The target is a thioredoxin domain-containing protein from Bradyrhizobium.

Target sequence: MIRLVLILCALATWTPVRAADFVPSAPKEIDYVVRDRNGDGHAAAEFAARLTVLHFWASWCVPCRVELPALSALQSDLGREGVRVVAVSIDRLGWDAIDRTTSKLGVRDLELYHDRDREAAVALDVAALPTTILVDAQGREVARMRGQGEWTDPGLRRELLSFVSR

Starting binder sequence: LREFIYRYMLFIIDFLMRRTTNEEFKRFLRYQRDYFDEEFGHIVQGSDDEDEEEVERKLLDLAEDMIDAIFDYYVYLLRQQ

Structure prediction before any mutation:
Amino acid sequence: MIRLVLILCALATWTPVRAADFVPSAPKEIDYVVRDRNGDGHAAAEFAARLTVLHFWASWCVPCRVELPALSALQSDLGREGVRVVAVSIDRLGWDAIDRTTSKLGVRDLELYHDRDREAAVALDVAALPTTILVDAQGREVARMRGQGEWTDPGLRRELLSFVSR
Amino acid sequence: LREFIYRYMLFIIDFLMRRTTNEEFKRFLRYQRDYFDEEFGHIVQGSDDEDEEEVERKLLDLAEDMIDAIFDYYVYLLRQQ
Repeated sequence: MIRLVLILCALATWTPVRAADFVPSAPKEIDYVVRDRNGDGHAAAEFAARLTVLHFWASWCVPCRVELPALSALQSDLGREGVRVVAVSIDRLGWDAIDRTTSKLGVRDLELYHDRDREAAVALDVAALPTTILVDAQGREVARMRGQGEWTDPGLRRELLSFVSR
Repeated sequence: LREFIYRYMLFIIDFLMRRTTNEEFKRFLRYQRDYFDEEFGHIVQGSDDEDEEEVERKLLDLAEDMIDAIFDYYVYLLRQQ
């Protein structure tokens, strides 16, 4: 109710759209739990990589759906560089909606988890979709991007590789 | 309850489409209408053997996701600008 009223009050304004960028931050330890298809919890330490691209999405989120094939390609192209893509859906409908959406998009090799009851999104202050969090090898958030990313852009990929620890 | 959820969501989406002058938001609302129709159909058609209470719970979950989607996308557009 309140959310719909706020939308109605603000419909008269607009400004030019900007492309989303990663905003660096001081390294910050993060803790979260996400769920697999069996409902089993997986803690943050289980997703350790030289760089983890932690991506929050939902099947009802238009820019999120556009990005999924490119994120799957990112995983395939940069996996050997130590980049791990972990995609977390906040769909209340759960795996029915997740699987229907990824099947329609032809996405087969993306690592998928579910954030039941938005526990991980709340813990990580994910307020809007899509949101992408970069996690270093020590399990610390080092950057985040709110909004749609250009995951096939060589500049963005070079930026991701600059976060990879060696 | 099924008919109420269906009419309620269509009313909200149609109302917002008539009131907005933002073409990006209007396109989003059309997408959300199509998404809602499709997922509503999956829940209702896949329910031949399911408990009526479970079907209703799934439809309420769908409705809550739709409200969140509309609110989150509107906020997303404001932040992109």

Every structure and outcome described here is a computed prediction, not a measurement.

## Trial 1: position 61

Q: What does asparagine in place of Asp61 do in the binder's third helix?

A: The predicted effect is neutral, so the starting design remains the running best. Both side chains lie against target Arg92, which suggests that this contact needs no negative charge.

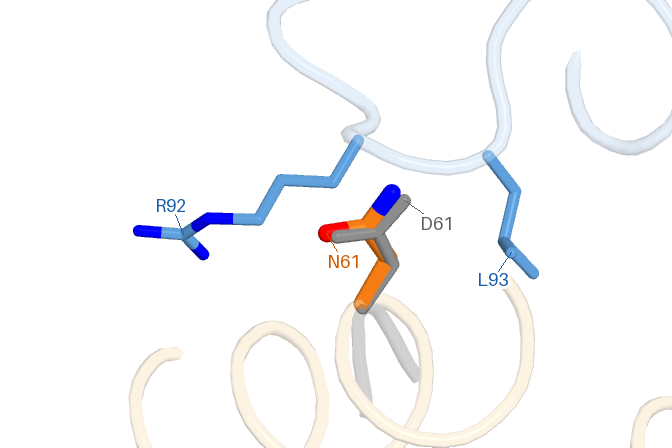
Asparagine in place of Asp61, with target Arg92 and Leu93; in close-ups the old side chain is gray, the new one orange and target residues blue. These views use one predicted model apiece and draw its polar contacts as dashes; a bond that most other predictions lack is treated as absent in the text.

## Trial 2: position 12

Q: What about tryptophan in place of Ile12, in the binder's first helix?

A: It ties with the running best in silico and is not kept. The larger side chain touches target Leu4, just as isoleucine does. Elsewhere, binder Arg19 and Ile43 settle against target Leu8 and Leu93, respectively, without apparent benefit.

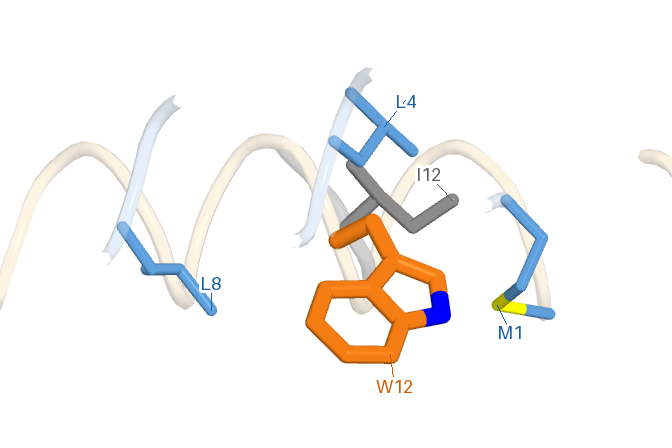
Tryptophan in place of Ile12, with target Met1, Leu4 and Leu8.

## Trial 3: position 16

Q: One turn along, how does phenylalanine in place of Leu16 fare?

A: The prediction is essentially unchanged, and leucine stays. Leucine rests on target Leu8, whereas phenylalanine finds no steady partner. Binder Tyr31 gains contact with target Trp60, so the lost packing may be either minor or offset.

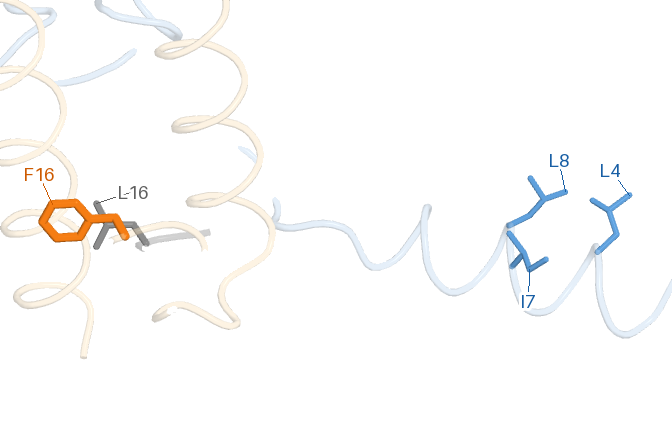
Phenylalanine in place of Leu16, with target Leu4, Ile7 and Leu8.

## Trial 4: position 8

Q: Does phenylalanine in place of Tyr8, also in the first helix, make a difference?

A: The predicted effect is neutral, and the edit is dropped. Neither ring touches the target consistently. The pose does shift: binder Ile43 meets target Leu93 and binder Lys58 pairs with target Asp96, while binder Gln80 leaves target Val17.

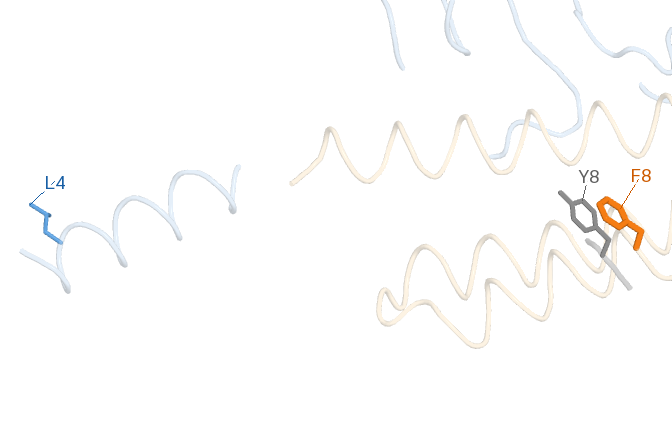
Phenylalanine in place of Tyr8, with target Leu4.

## Trial 5: position 62

Q: What follows from arginine in place of Leu62, in the binder's third helix?

A: The variant underperforms in silico by a wide margin and is discarded. Leucine makes a hydrophobic contact with target Leu93; with arginine, the binder cannot be placed reliably. A long cationic side chain probably suits neither that nonpolar partner nor the neighboring target Arg92.

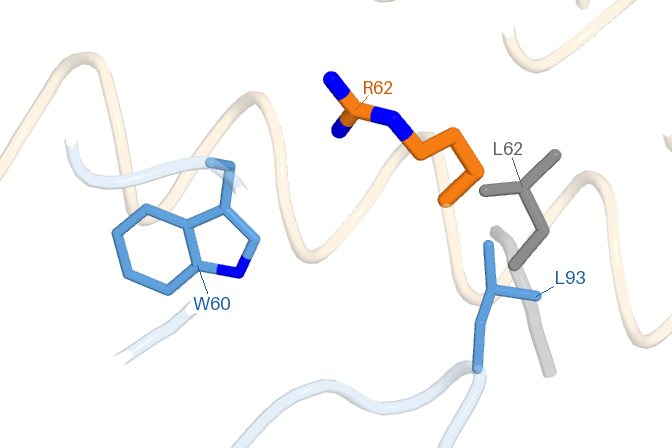
Arginine in place of Leu62, with target Trp60 and Leu93.

## Trial 6: position 65

Q: And leucine in place of Asp65, a turn further along?

A: The predicted effect is strongly negative, so aspartate stays. It lies against target Trp60 and Arg92, forming both a salt bridge to that arginine and a hydrogen bond to its backbone, despite the like charge of target Asp91 nearby. Leucine's side chain can make neither polar interaction, which may explain why no dependable binding arrangement emerges.

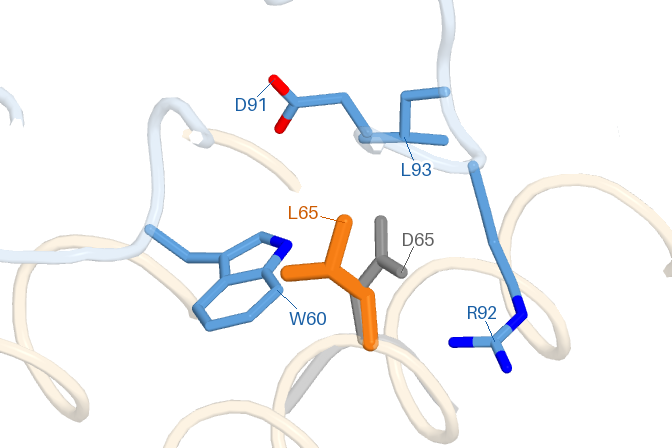
Leucine in place of Asp65, laid onto the earlier design's pose, with target Trp60, Asp91, Arg92 and Leu93.

## Trial 7: position 43

Q: How does threonine in place of Ile43, in the binder's second helix, compare?

A: It underperforms the running best in silico and is set aside. Isoleucine only grazes target Leu93, and the smaller, more polar threonine has no lasting contact. Hydrophobic bulk may help here, though so faint a contact explains little.

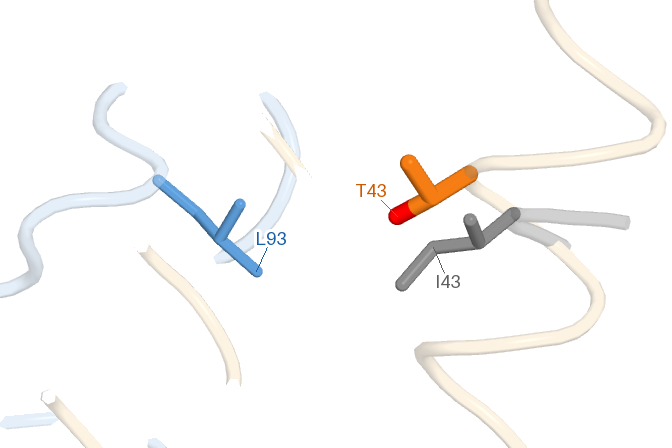
Threonine in place of Ile43, with target Leu93.

## Trial 8: position 38

Q: What happens when the second helix carries lysine in place of Glu38?

A: The predicted effect is negative, and glutamate is retained. Its salt bridge with target Lys104 gives way to two positive charges side by side, and the pose shifts. Trading attraction for repulsion is the likely cost.

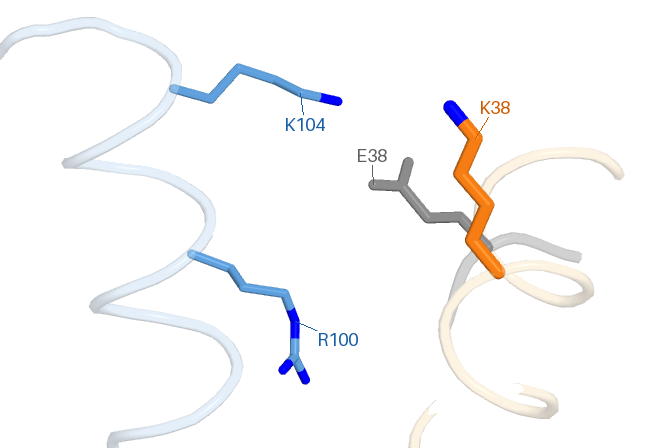
Lysine in place of Glu38, with target Arg100 and Lys104.

## Trial 9: position 32

Q: In the same helix, what comes of tyrosine in place of Gln32?

A: This edit underperforms in silico and is not adopted. Glutamine hydrogen-bonds to the backbone of target Trp60, while tyrosine merely leans on that residue. Binder Tyr35 also stops packing against target Ser59, though binder Ile43 gains contact with target Leu93. The added packing apparently cannot replace a well-placed hydrogen bond.

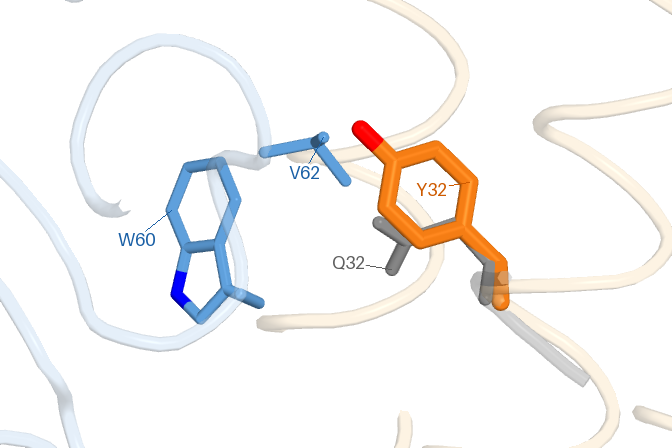
Tyrosine in place of Gln32, with target Trp60 and Val62.

## Trial 10: position 65

Q: What does the third helix make of glutamate in place of Asp65?

A: The predicted effect is large and negative, so aspartate stays. Glutamate keeps the hydrogen bond to target Arg92's backbone and adds one to target Trp60, but loses the salt bridge and presses against the like-charged target Asp91. Other contacts rearrange: for example, binder Phe28 leaves target Val62, and target Arg118 swaps binder Asp68 for Asp72. Taken with the leucine result, this suggests that the site needs both aspartate's charge and its short reach.

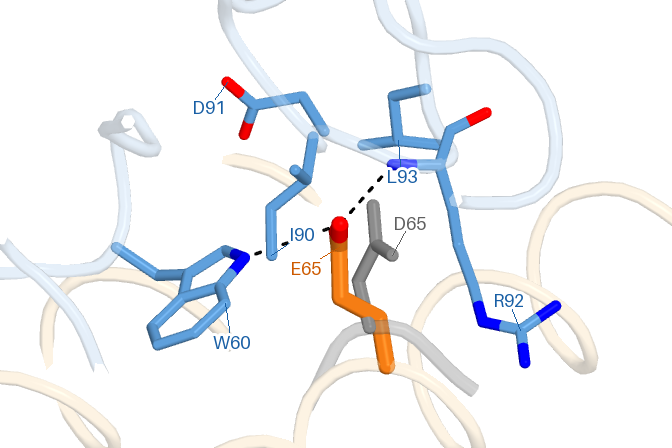
Glutamate in place of Asp65, with target Trp60, Ile90, Asp91, Arg92 and Leu93.

## Trial 11: position 19

Q: Back in the first helix, how does histidine in place of Arg19 do?

A: It draws level with the running best in silico, and arginine remains. Arginine only brushes target Leu11, so little seems lost when histidine makes no steady contact. Elsewhere, binder Asp72 pairs with target Arg118, and binder Phe28 slips off target Val62.

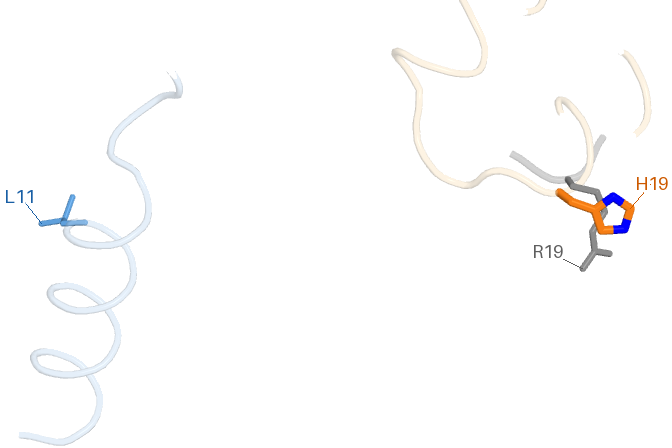
Histidine in place of Arg19, with target Leu11.

## Trial 12: position 15

Q: What is the effect of leucine in place of Phe15, in the same helix?

A: The predicted effect is neutral, and the edit is not kept. Phenylalanine's contact with target Leu8 disappears without replacement. As at binder position 16, touching that leucine appears dispensable.

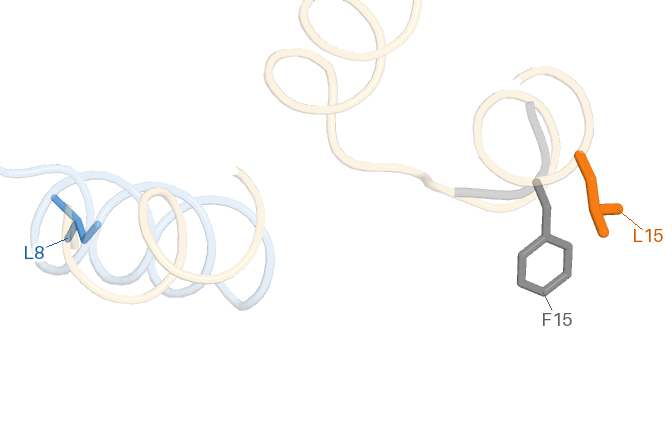
Leucine in place of Phe15, with target Leu8.

## Trial 13: position 31

Q: What does phenylalanine in place of Tyr31 do in the binder's second helix?

A: It outperforms the starting design in silico and becomes the running best. Both rings lie against target Val62 and Arg65, but tyrosine's hydrogen bond to Arg65 goes with the hydroxyl. Perhaps that bond does not repay the cost of drawing the hydroxyl away from water; the contacts alone do not explain the gain.

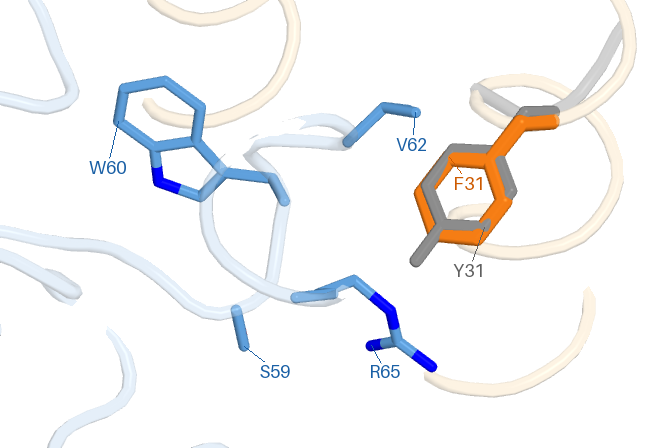
Phenylalanine in place of Tyr31, with target Ser59, Trp60, Val62 and Arg65.

## Trial 14: position 72

Q: With binder Phe31 carried forward, what about asparagine in place of Asp72, in the third helix?

A: The predicted effect is positive, and the running best now carries both edits. Aspartate only skims target Trp60, Ala127, Ala128 and Leu129. Asparagine nestles against Trp60 and Leu129 and hydrogen-bonds to the latter's backbone, while binder Tyr76 gains a hydrogen bond to target Gln148. A neutral amide, able to donate hydrogen bonds, plausibly suits this nonpolar patch better than a carboxylate.

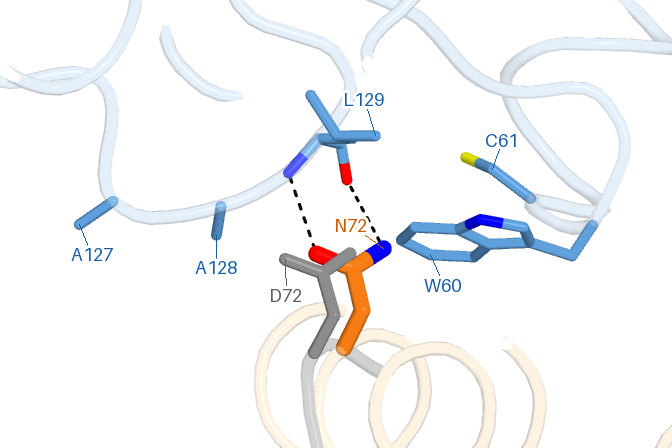
Asparagine in place of Asp72, with target Trp60, Cys61, Ala127, Ala128 and Leu129.

## Trial 15: position 35

Q: How does aspartate in place of Tyr35 fare in the second helix?

A: It underperforms the running best in silico, so tyrosine stays. The ring covers target Ser59 and Trp60, and the residue hydrogen-bonds to Ser59; aspartate keeps none of this. Binder Gln32 also loses its bond to target Trp60, and binder Glu39 leaves target Leu93. New polar contacts from the third helix apparently fail to compensate.

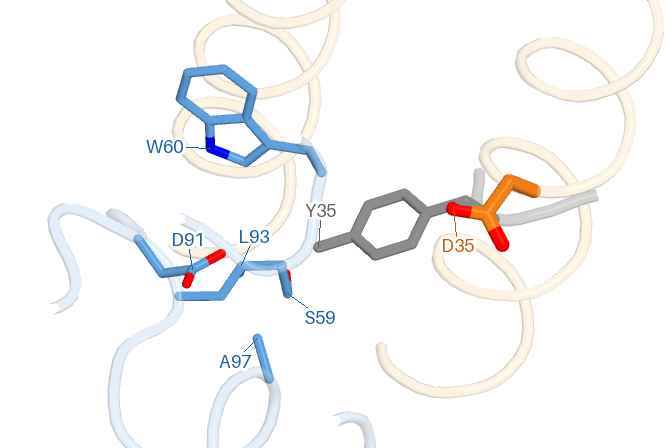
Aspartate in place of Tyr35, with target Ser59, Trp60, Asp91, Leu93 and Ala97.

## Trial 16: position 28

Q: What results from tyrosine in place of Phe28, earlier in that helix?

A: The predicted effect is negative, and the edit is dropped. Either ring rests on target Val62, but the added hydroxyl gains no hydrogen bond to the target. Binder Tyr73 loses contact with target Pro63, although binder Asp65 pairs with target Arg118. As at binder position 31, a plain ring seems to suit the surface around target Val62 better.

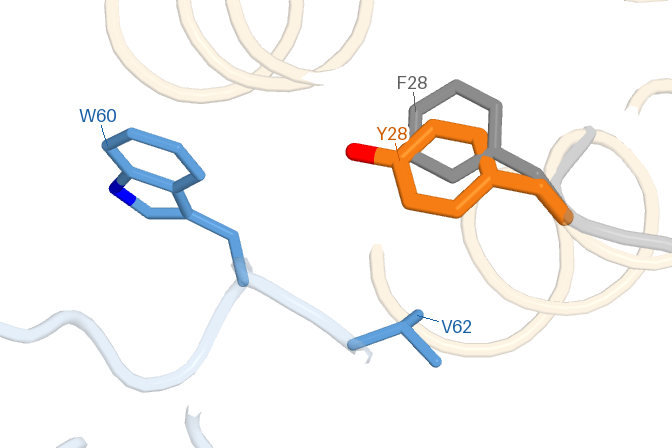
Tyrosine in place of Phe28, with the old binder laid onto the new pose and target Trp60 and Val62 drawn.

## Trial 17: position 24

Q: Does glutamine in place of Glu24, also in the second helix, change anything?

A: In silico it matches the running best, which stands. Glutamate has no regular partner, and glutamine just grazes target Val17, suggesting a peripheral position. Binder Asp65 gains a salt bridge with target Arg118 but loses a hydrogen bond to target Leu93's backbone, while binder Gln80 bonds to target Arg18's backbone.

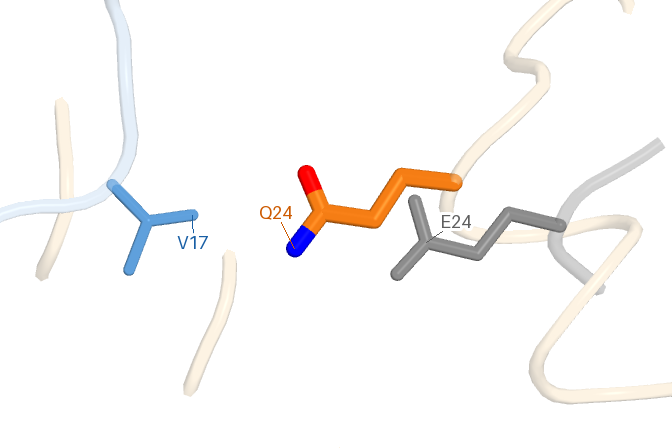
Glutamine in place of Glu24, with target Val17.

## Trial 18: position 56

Q: What about tyrosine in place of Glu56, in the third helix?

A: The predicted effect is neutral, so glutamate remains. Neither side chain engages the target, which probably explains why so different a residue is tolerated.

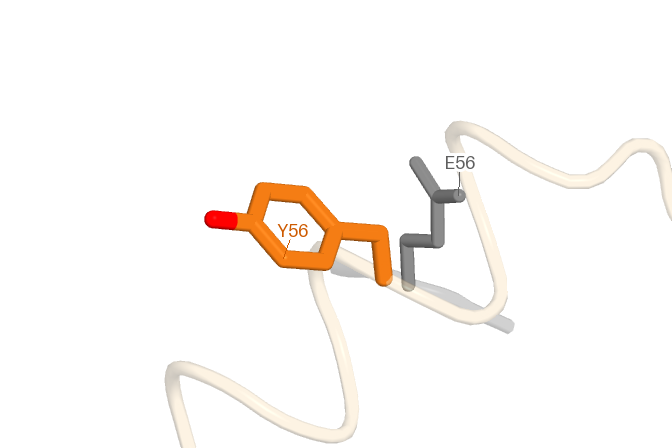
Tyrosine in place of Glu56, with no target residue near enough to be drawn.

## The overall best

The best design carries phenylalanine in place of Tyr31 and asparagine in place of Asp72. It far outperforms the starting design in silico, and its interface is predicted with confidence.

Final binder sequence: LREFIYRYMLFIIDFLMRRTTNEEFKRFLRFQRDYFDEEFGHIVQGSDDEDEEEVERKLLDLAEDMIDAIFNYYVYLLRQQ

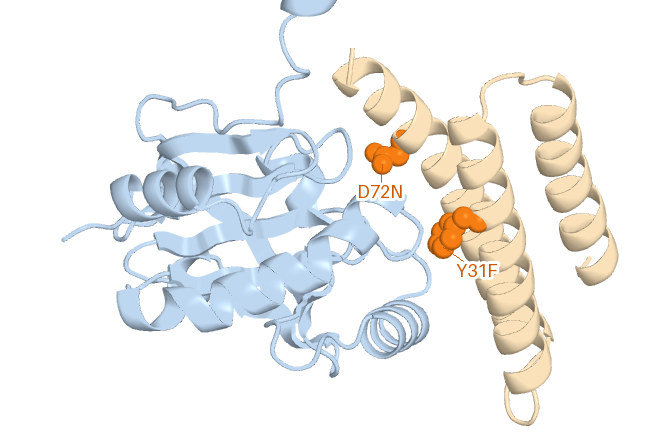
The whole final complex, with the target pale blue, the binder pale orange and the side chains that differ from the start as orange spheres.

## What this target wants

The predictions favor a binder whose second and third helices gather around target Trp60. The first helix tolerates every edit tried and makes no steady contact in the final model.

On the second helix, they favor phenylalanines at binder positions 28 and 31 against target Val62, glutamine at 32 for the backbone of target Trp60, and tyrosine at 35 over target Ser59 and Trp60. On the third, they favor a neutral amide at 72 for the backbone of target Leu129. Hydrophobic side chains are preferred at binder positions 62 and 43, near target Leu93.

Acidic residues answer the target's positive charges, with binder Glu38 facing target Lys104 and the short binder Asp65 gripping target Arg92. Binder Glu39, Glu64 and Asp68 also form modelled salt bridges, though no trial edits them.

The predictions disfavor positive charge at binder positions 38 and 62, ring hydroxyls at 28 and 31, a bulky ring at 32, aspartate at 35 or 72, and either a longer acid or a hydrophobic side chain at 65.